Side-chain replacements in a nanobody against a UPF0102 protein

The starting design was a 113-residue nanobody modelled against one face of UPF0102 protein H8709_01705 from Eubacteriales. Structures and outcomes alike were computed, so every verdict on binding rests on a predicted interface and not on measurement.

Target sequence: MSRRDTGRLGEDVCGKVLAAAGYQIVARNYHSRYGEIDLIAQKDGVLAFVEVKARREDSIALPREFVDIKKQRKIIKTALSYLSVTGSPLQPRFDVFEVCLDPSTGKVSGTQHIENAFEAGDIDEIF

Starting nanobody: QVQLVESGGGLVQPGRSLRLSCAASGYTISRSGMAWYRQAPGKQRELVASISTVGNTYYADSVKGRFTISRDNGKNTVYLQMNSLKPEDTAVYYCNVFILGYWGQGTQVTVSS

Numbering was sequential along each chain. In CDR2, Ser50 hydrogen-bonded to the backbone of target Pro89, Ser52 and Asn56 to that of target Gly87, and Tyr58 to that of target Gly45. Framework Tyr37 bonded to target Gln91. In CDR3, Phe98 lay along target Pro89 to Pro92, Ile99 met target Leu80, Pro92 and Phe94, and Leu100 rested on target Ile123 and Phe127. Each round made replacements in the parent, the best nanobody so far.

Round 1. Once alanine 35 to glutamine and tyrosine 102 to lysine were introduced, the predicted interaction weakened sharply. Ala35 in CDR1 had only grazed target Gln91, and Tyr102 in CDR3 target Ile123. The variant could not be placed reliably, a result those slight contacts did not explain.

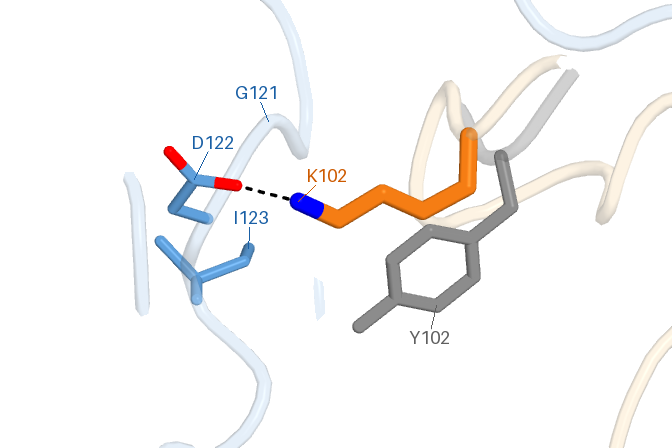
Tyrosine 102 to lysine near target Gly121, Asp122 and Ile123, with the old side chain gray, the new one orange and the target blue. These views use one predicted model apiece and draw its polar contacts as dashes; the discussion ignores those that don't recur across predictions.

Round 2. Introduced together, arginine 31 to lysine and phenylalanine 98 to serine gave a greatly improved predicted affinity. Neither residue at CDR1 position 31 touched the target steadily. Ser98 traded the ring's broad packing for a hydrogen bond to target Gln91, while the binder's Leu47 gained contact with that glutamine and Ile99 reached target Phe127. A small polar group may have allowed closer seating, although neither replacement was tested alone. This variant became the parent.

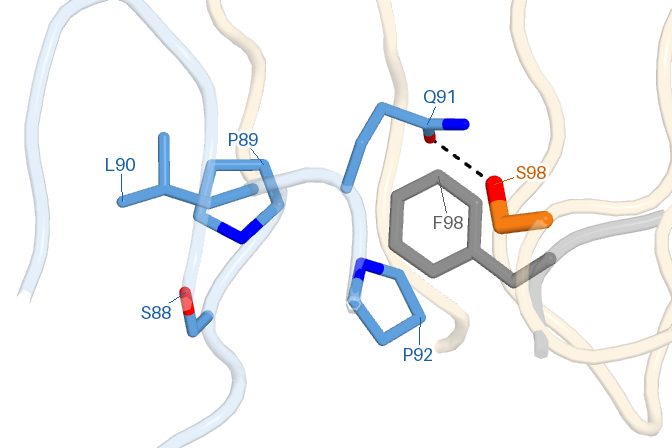
Phenylalanine 98 to serine beside target Pro89, Leu90, Gln91 and Pro92.

Round 3. With lysine 31 to leucine and tyrosine 58 to tryptophan included, the binder was predicted to track the parent closely. Position 31 still had no steady partner. Trp58 covered target Asp44, Gly45, Pro89 and Leu90 as tyrosine had, suggesting that another flat ring could serve there. The parent was retained.

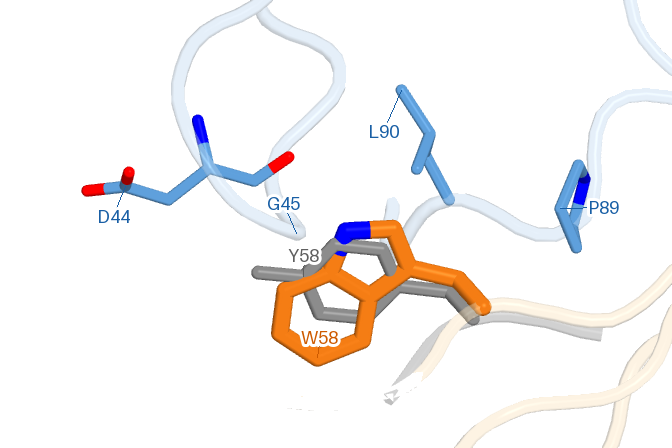
Tyrosine 58 to tryptophan against target Asp44, Gly45, Pro89 and Leu90.

Round 4. When tyrosine 58 to leucine and asparagine 96 to serine were made, expected binding was poorer. Leu58 kept target Pro89 and Leu90 but no longer reached Asp44 and Gly45. In CDR3, the shorter Ser96 lost the hydrogen bond that asparagine had made to target Gln91. Either loss could have been responsible.

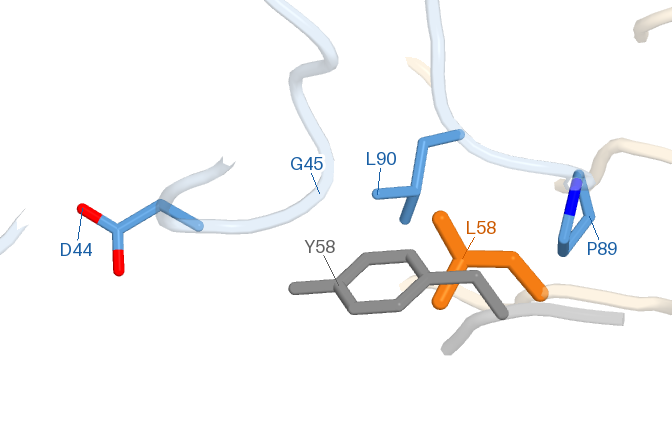
Tyrosine 58 to leucine near target Asp44, Gly45, Pro89 and Leu90.

Round 5. Once threonine 57 to methionine and tyrosine 58 to asparagine were in place, the modelled interaction weakened severely, leaving no dependable pose. Thr57 had merely brushed target Pro89, whereas Tyr58 had spanned two target loops. A small amide probably could not supply that surface.

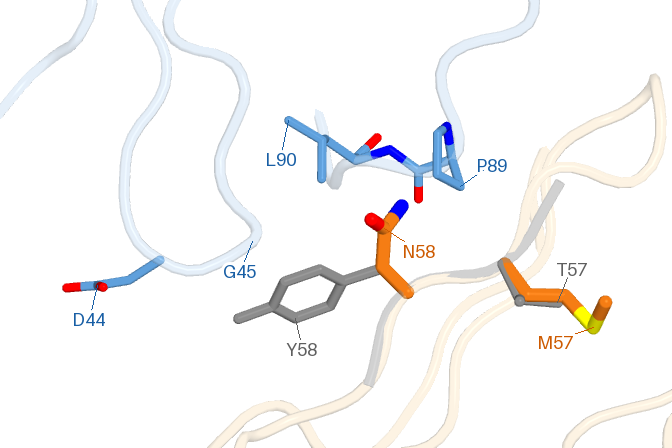
Threonine 57 to methionine and tyrosine 58 to asparagine, overlaid on the parent's pose near target Gly45 and Pro89.

Round 6. Serine 52 to threonine and tyrosine 58 to arginine gave a heavily compromised predicted affinity. The complex was too uncertain to assign contacts. Threonine's extra methyl may have crowded the bond to target Gly87, or flexible, charged arginine may have been a poor substitute for the ring.

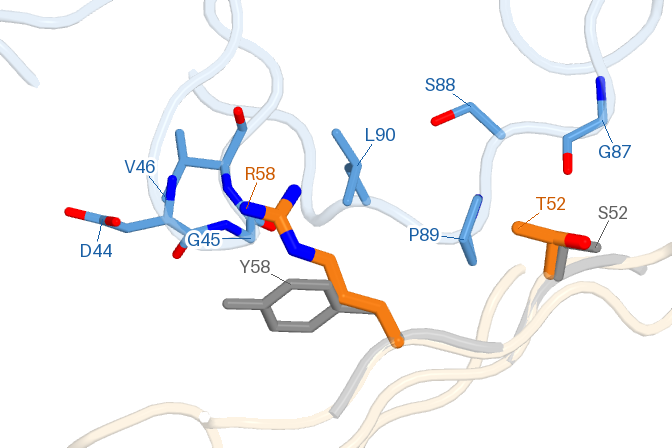
Serine 52 to threonine and tyrosine 58 to arginine, overlaid on the parent's pose near target Asp44, Gly87 and Pro89.

Round 7. Carrying alanine 35 to proline and threonine 57 to glutamine, the binder was predicted to underperform the parent. Gln57 stayed peripheral, like threonine. Pro35 packed against target Gln91, but the binder's Tyr37 lost both its packing and its hydrogen bond there, which suggested an unfavorable exchange.

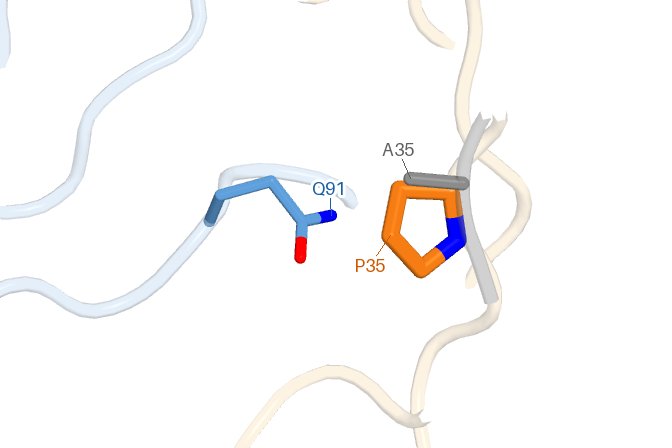
Alanine 35 to proline beside target Gln91.

Round 8. With serine 98 to asparagine and isoleucine 99 to leucine, computed binding was poorer. Asn98 rested on target Pro92 and did not bond to Gln91. Leu99 kept the hydrophobic patch and added target Leu83, but both it and the binder's Leu100 lost target Phe127. The extra helix contact apparently did not offset these losses.

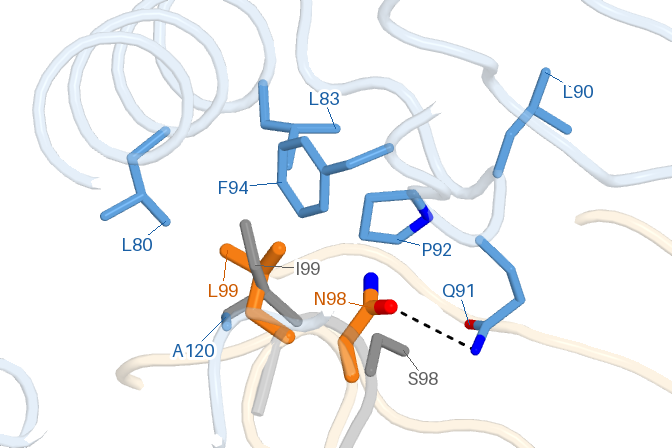
Serine 98 to asparagine and isoleucine 99 to leucine among target Leu80, Leu83, Gln91, Pro92 and Phe94.

Round 9. Once serine 50 to arginine and asparagine 56 to glycine were introduced, the predicted interaction weakened drastically and no clear arrangement emerged. The original side chains had bonded to the backbone of target Pro89 and Gly87, respectively. Arginine was probably too long for the first role, and glycine had no side chain for the second.

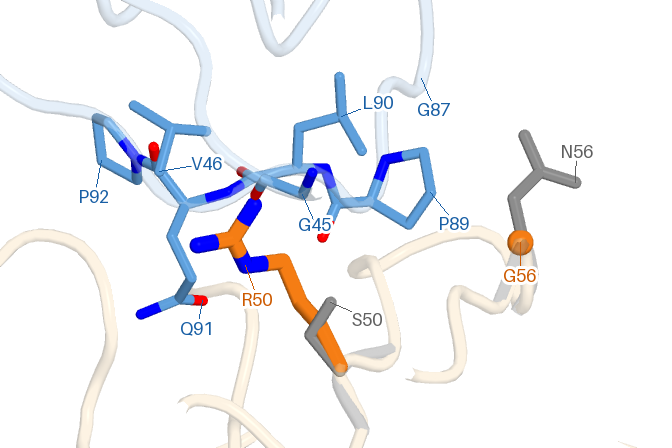
Serine 50 to arginine and asparagine 56 to glycine, overlaid on the parent's pose near target Gly87 and Pro89.

Round 10. Introduced as a pair, lysine 31 to leucine and serine 98 to glutamine gave a much lower predicted affinity, without a trustworthy pose. Since Leu31 had been tolerated in round 3, suspicion fell on Gln98. Though polar, it may have been too long to reproduce serine's bond to target Gln91.

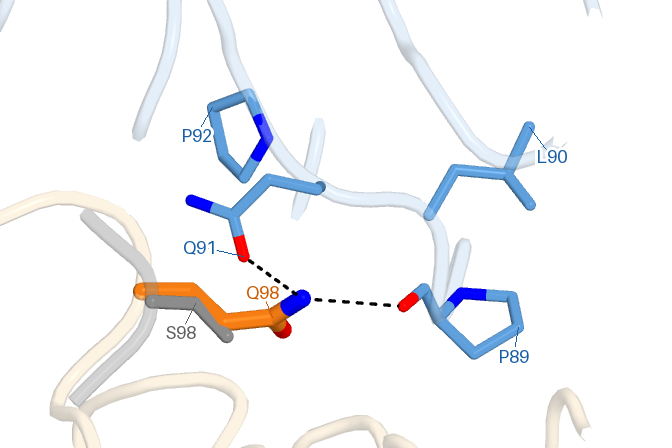
Serine 98 to glutamine near target Pro89, Gln91 and Pro92.

Round 11. With serine 52 to isoleucine and threonine 57 to phenylalanine included, the binder was expected to fall far behind the parent. Its placement was unresolved. Isoleucine lacked the hydroxyl that had engaged target Gly87, and both replacements added bulk near target Pro89.

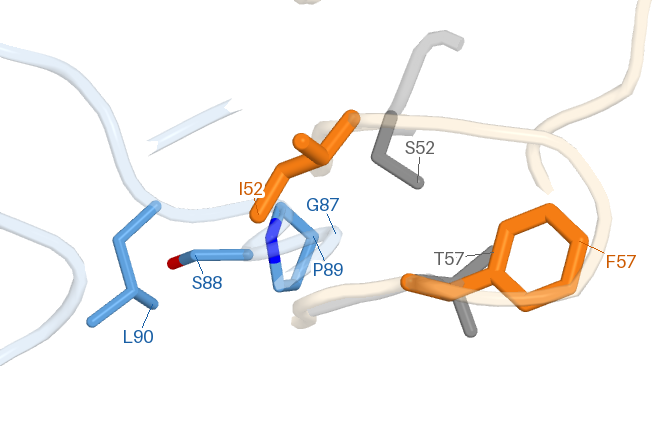
Serine 52 to isoleucine and threonine 57 to phenylalanine, overlaid on the parent's pose near target Gly87 and Pro89.

Round 12. When serine 98 to glycine and isoleucine 99 to tyrosine were made, predicted binding was far poorer, with no settled pose. Glycine removed the hydroxyl directed at target Gln91. Tyrosine may also have overfilled the space Ile99 had occupied among target Leu80, Pro92, Phe94 and Phe127.

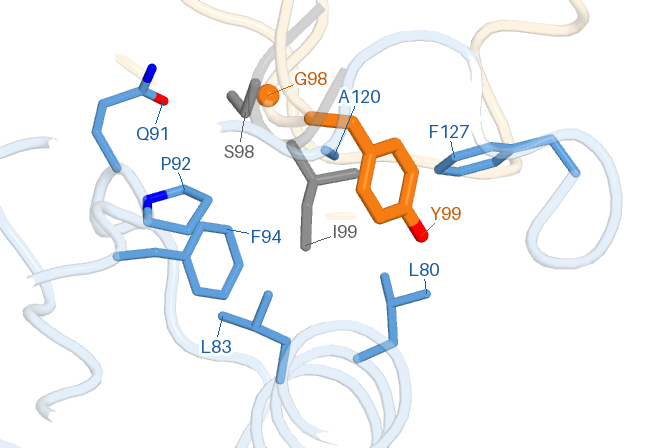
Serine 98 to glycine and isoleucine 99 to tyrosine, overlaid on the parent's pose near target Leu80, Gln91 and Phe94.

Round 13. Once serine 50 to tyrosine and asparagine 56 to aspartate were present, the modelled interaction weakened greatly and the binder's position became uncertain. A ring probably could not fit where serine had met the backbone of target Pro89. Aspartate kept asparagine's shape but would not normally donate a hydrogen bond to the carbonyl of target Gly87.

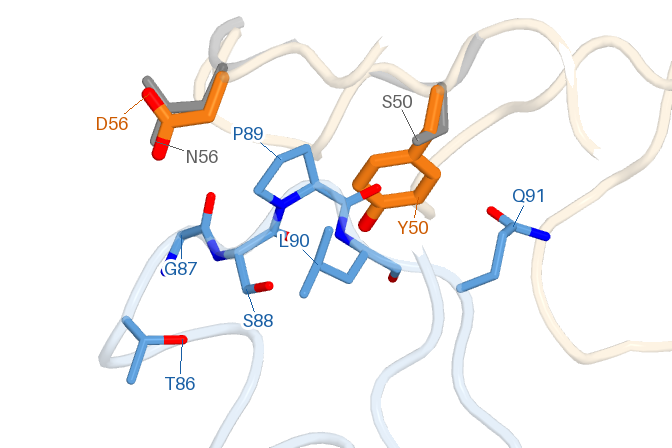
Serine 50 to tyrosine and asparagine 56 to aspartate, overlaid on the parent's pose near target Gly87 and Pro89.

Round 14. Serine 52 to tyrosine and asparagine 56 to leucine gave a sharply reduced predicted affinity and no reliable complex. Both original residues had bonded to the backbone of target Gly87. Leucine's side chain could not do so, and tyrosine's hydroxyl probably projected too far.

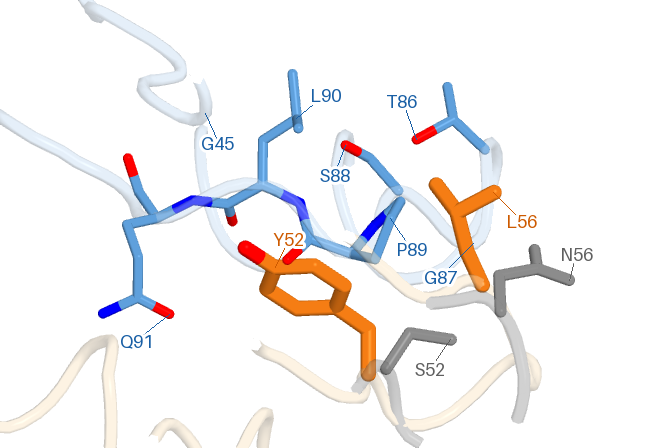
Serine 52 to tyrosine and asparagine 56 to leucine, overlaid on the parent's pose near target Gly87, Ser88 and Pro89.

Round 15. Bearing serine 52 to arginine and threonine 57 to serine, the binder was predicted to trail the parent badly. No convincing pose was found. The change at peripheral position 57 was modest, so the likelier cause was arginine's bulk where serine had sat against target Gly87 and Pro89.

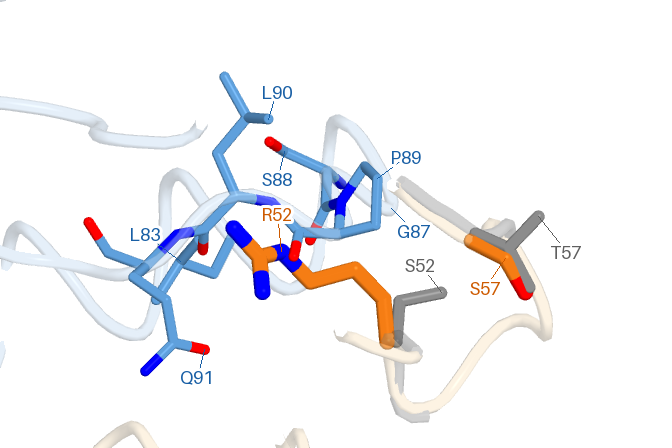
Serine 52 to arginine and threonine 57 to serine, overlaid on the parent's pose near target Gly87 and Pro89.

Round 16. When tyrosine 27 to phenylalanine and leucine 100 to lysine were made, expected binding was better. In CDR1, Phe27 packed on target Phe127, which tyrosine had only skimmed. Lys100 kept leucine's contact with that residue, added target Ile126 and bonded to the backbone of target Ile123. Its hydrocarbon stem and polar tip plausibly suited this mixed surface, though the two contributions were not separated. This variant became the parent.

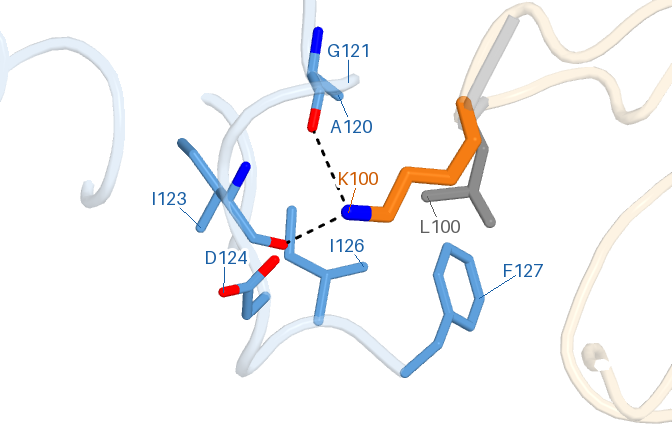
Leucine 100 to lysine near target Ile123, Ile126 and Phe127.

Round 17. Once tyrosine 58 to glutamine and serine 98 to asparagine were introduced, the predicted interaction weakened greatly. Gln58 bonded to the backbone of target Gly45 and Pro89 but stopped packing on Asp44 and Pro89, and the binder's Leu47 lost target Gly45. Asn98 kept the bond to target Gln91 and touched Pro92. Hydrogen bonds apparently could not replace the ring's coverage, though Asn98 may have shared the cost.

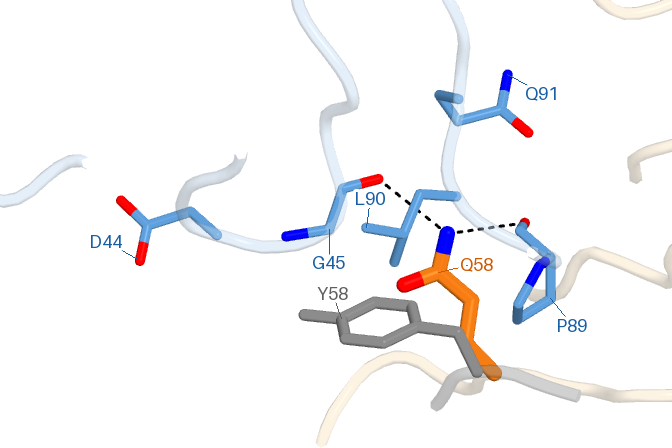
Tyrosine 58 to glutamine near target Asp44, Gly45, Pro89 and Leu90.

Round 18. Introduced together, tyrosine 58 to phenylalanine and lysine 100 to serine left predicted affinity about the same. Phe58 kept the ring's packing without the bond to target Gly45, suggesting that the hydroxyl was dispensable. Ser100 touched only target Ile123, but the binder's Phe27 and Tyr102 now packed there too, and Tyr102 took over the backbone bond, perhaps compensating. The parent was retained.

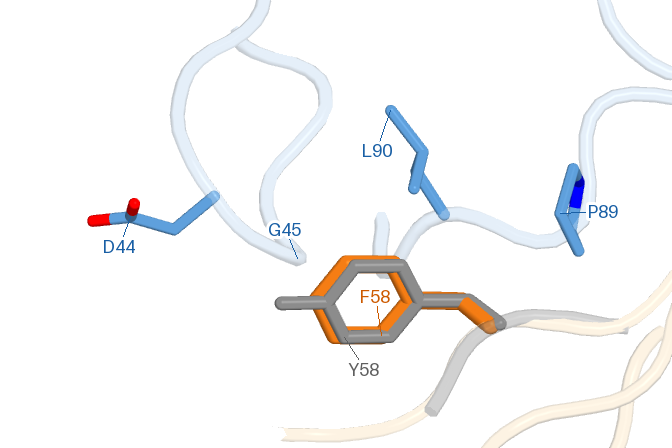
Tyrosine 58 to phenylalanine against target Asp44, Gly45, Pro89 and Leu90.

The best design overall came from round 16 and carried Phe27, Lys31, Ser98 and Lys100. Its interface was confidently modelled, with Lys31 now also touching target Phe127, and its predicted binding far exceeded that of the start.

Final nanobody: QVQLVESGGGLVQPGRSLRLSCAASGFTISKSGMAWYRQAPGKQRELVASISTVGNTYYADSVKGRFTISRDNGKNTVYLQMNSLKPEDTAVYYCNVSIKGYWGQGTQVTVSS

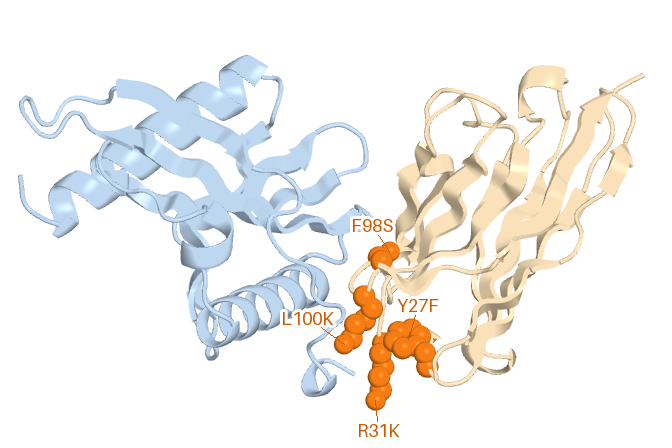
The final complex, with the target pale blue, the binder pale orange and side chains differing from the start as orange spheres.

Although replacements were always paired, the predictions favored a consistent pattern. Along the backbone of target Gly87 to Pro89, they favored compact hydrogen-bond donors, namely the binder's Ser50, Ser52 and Asn56. Binder position 58 called for an aromatic ring spanning target Asp44, Gly45, Pro89 and Leu90. Target Gln91 was best served by the binder's Tyr37, Asn96 and a small polar Ser98, and the hydrophobic patch around target Leu80 and Phe94 by Ile99. Near the target's C terminus, Phe27 with Lys100 was favored, though the lysine appeared replaceable. The predictions argued against added bulk at binder positions 50, 52 and 98, loss of the donor at 56, non-aromatic residues at 58, and changes that disturbed the bonds to target Gln91.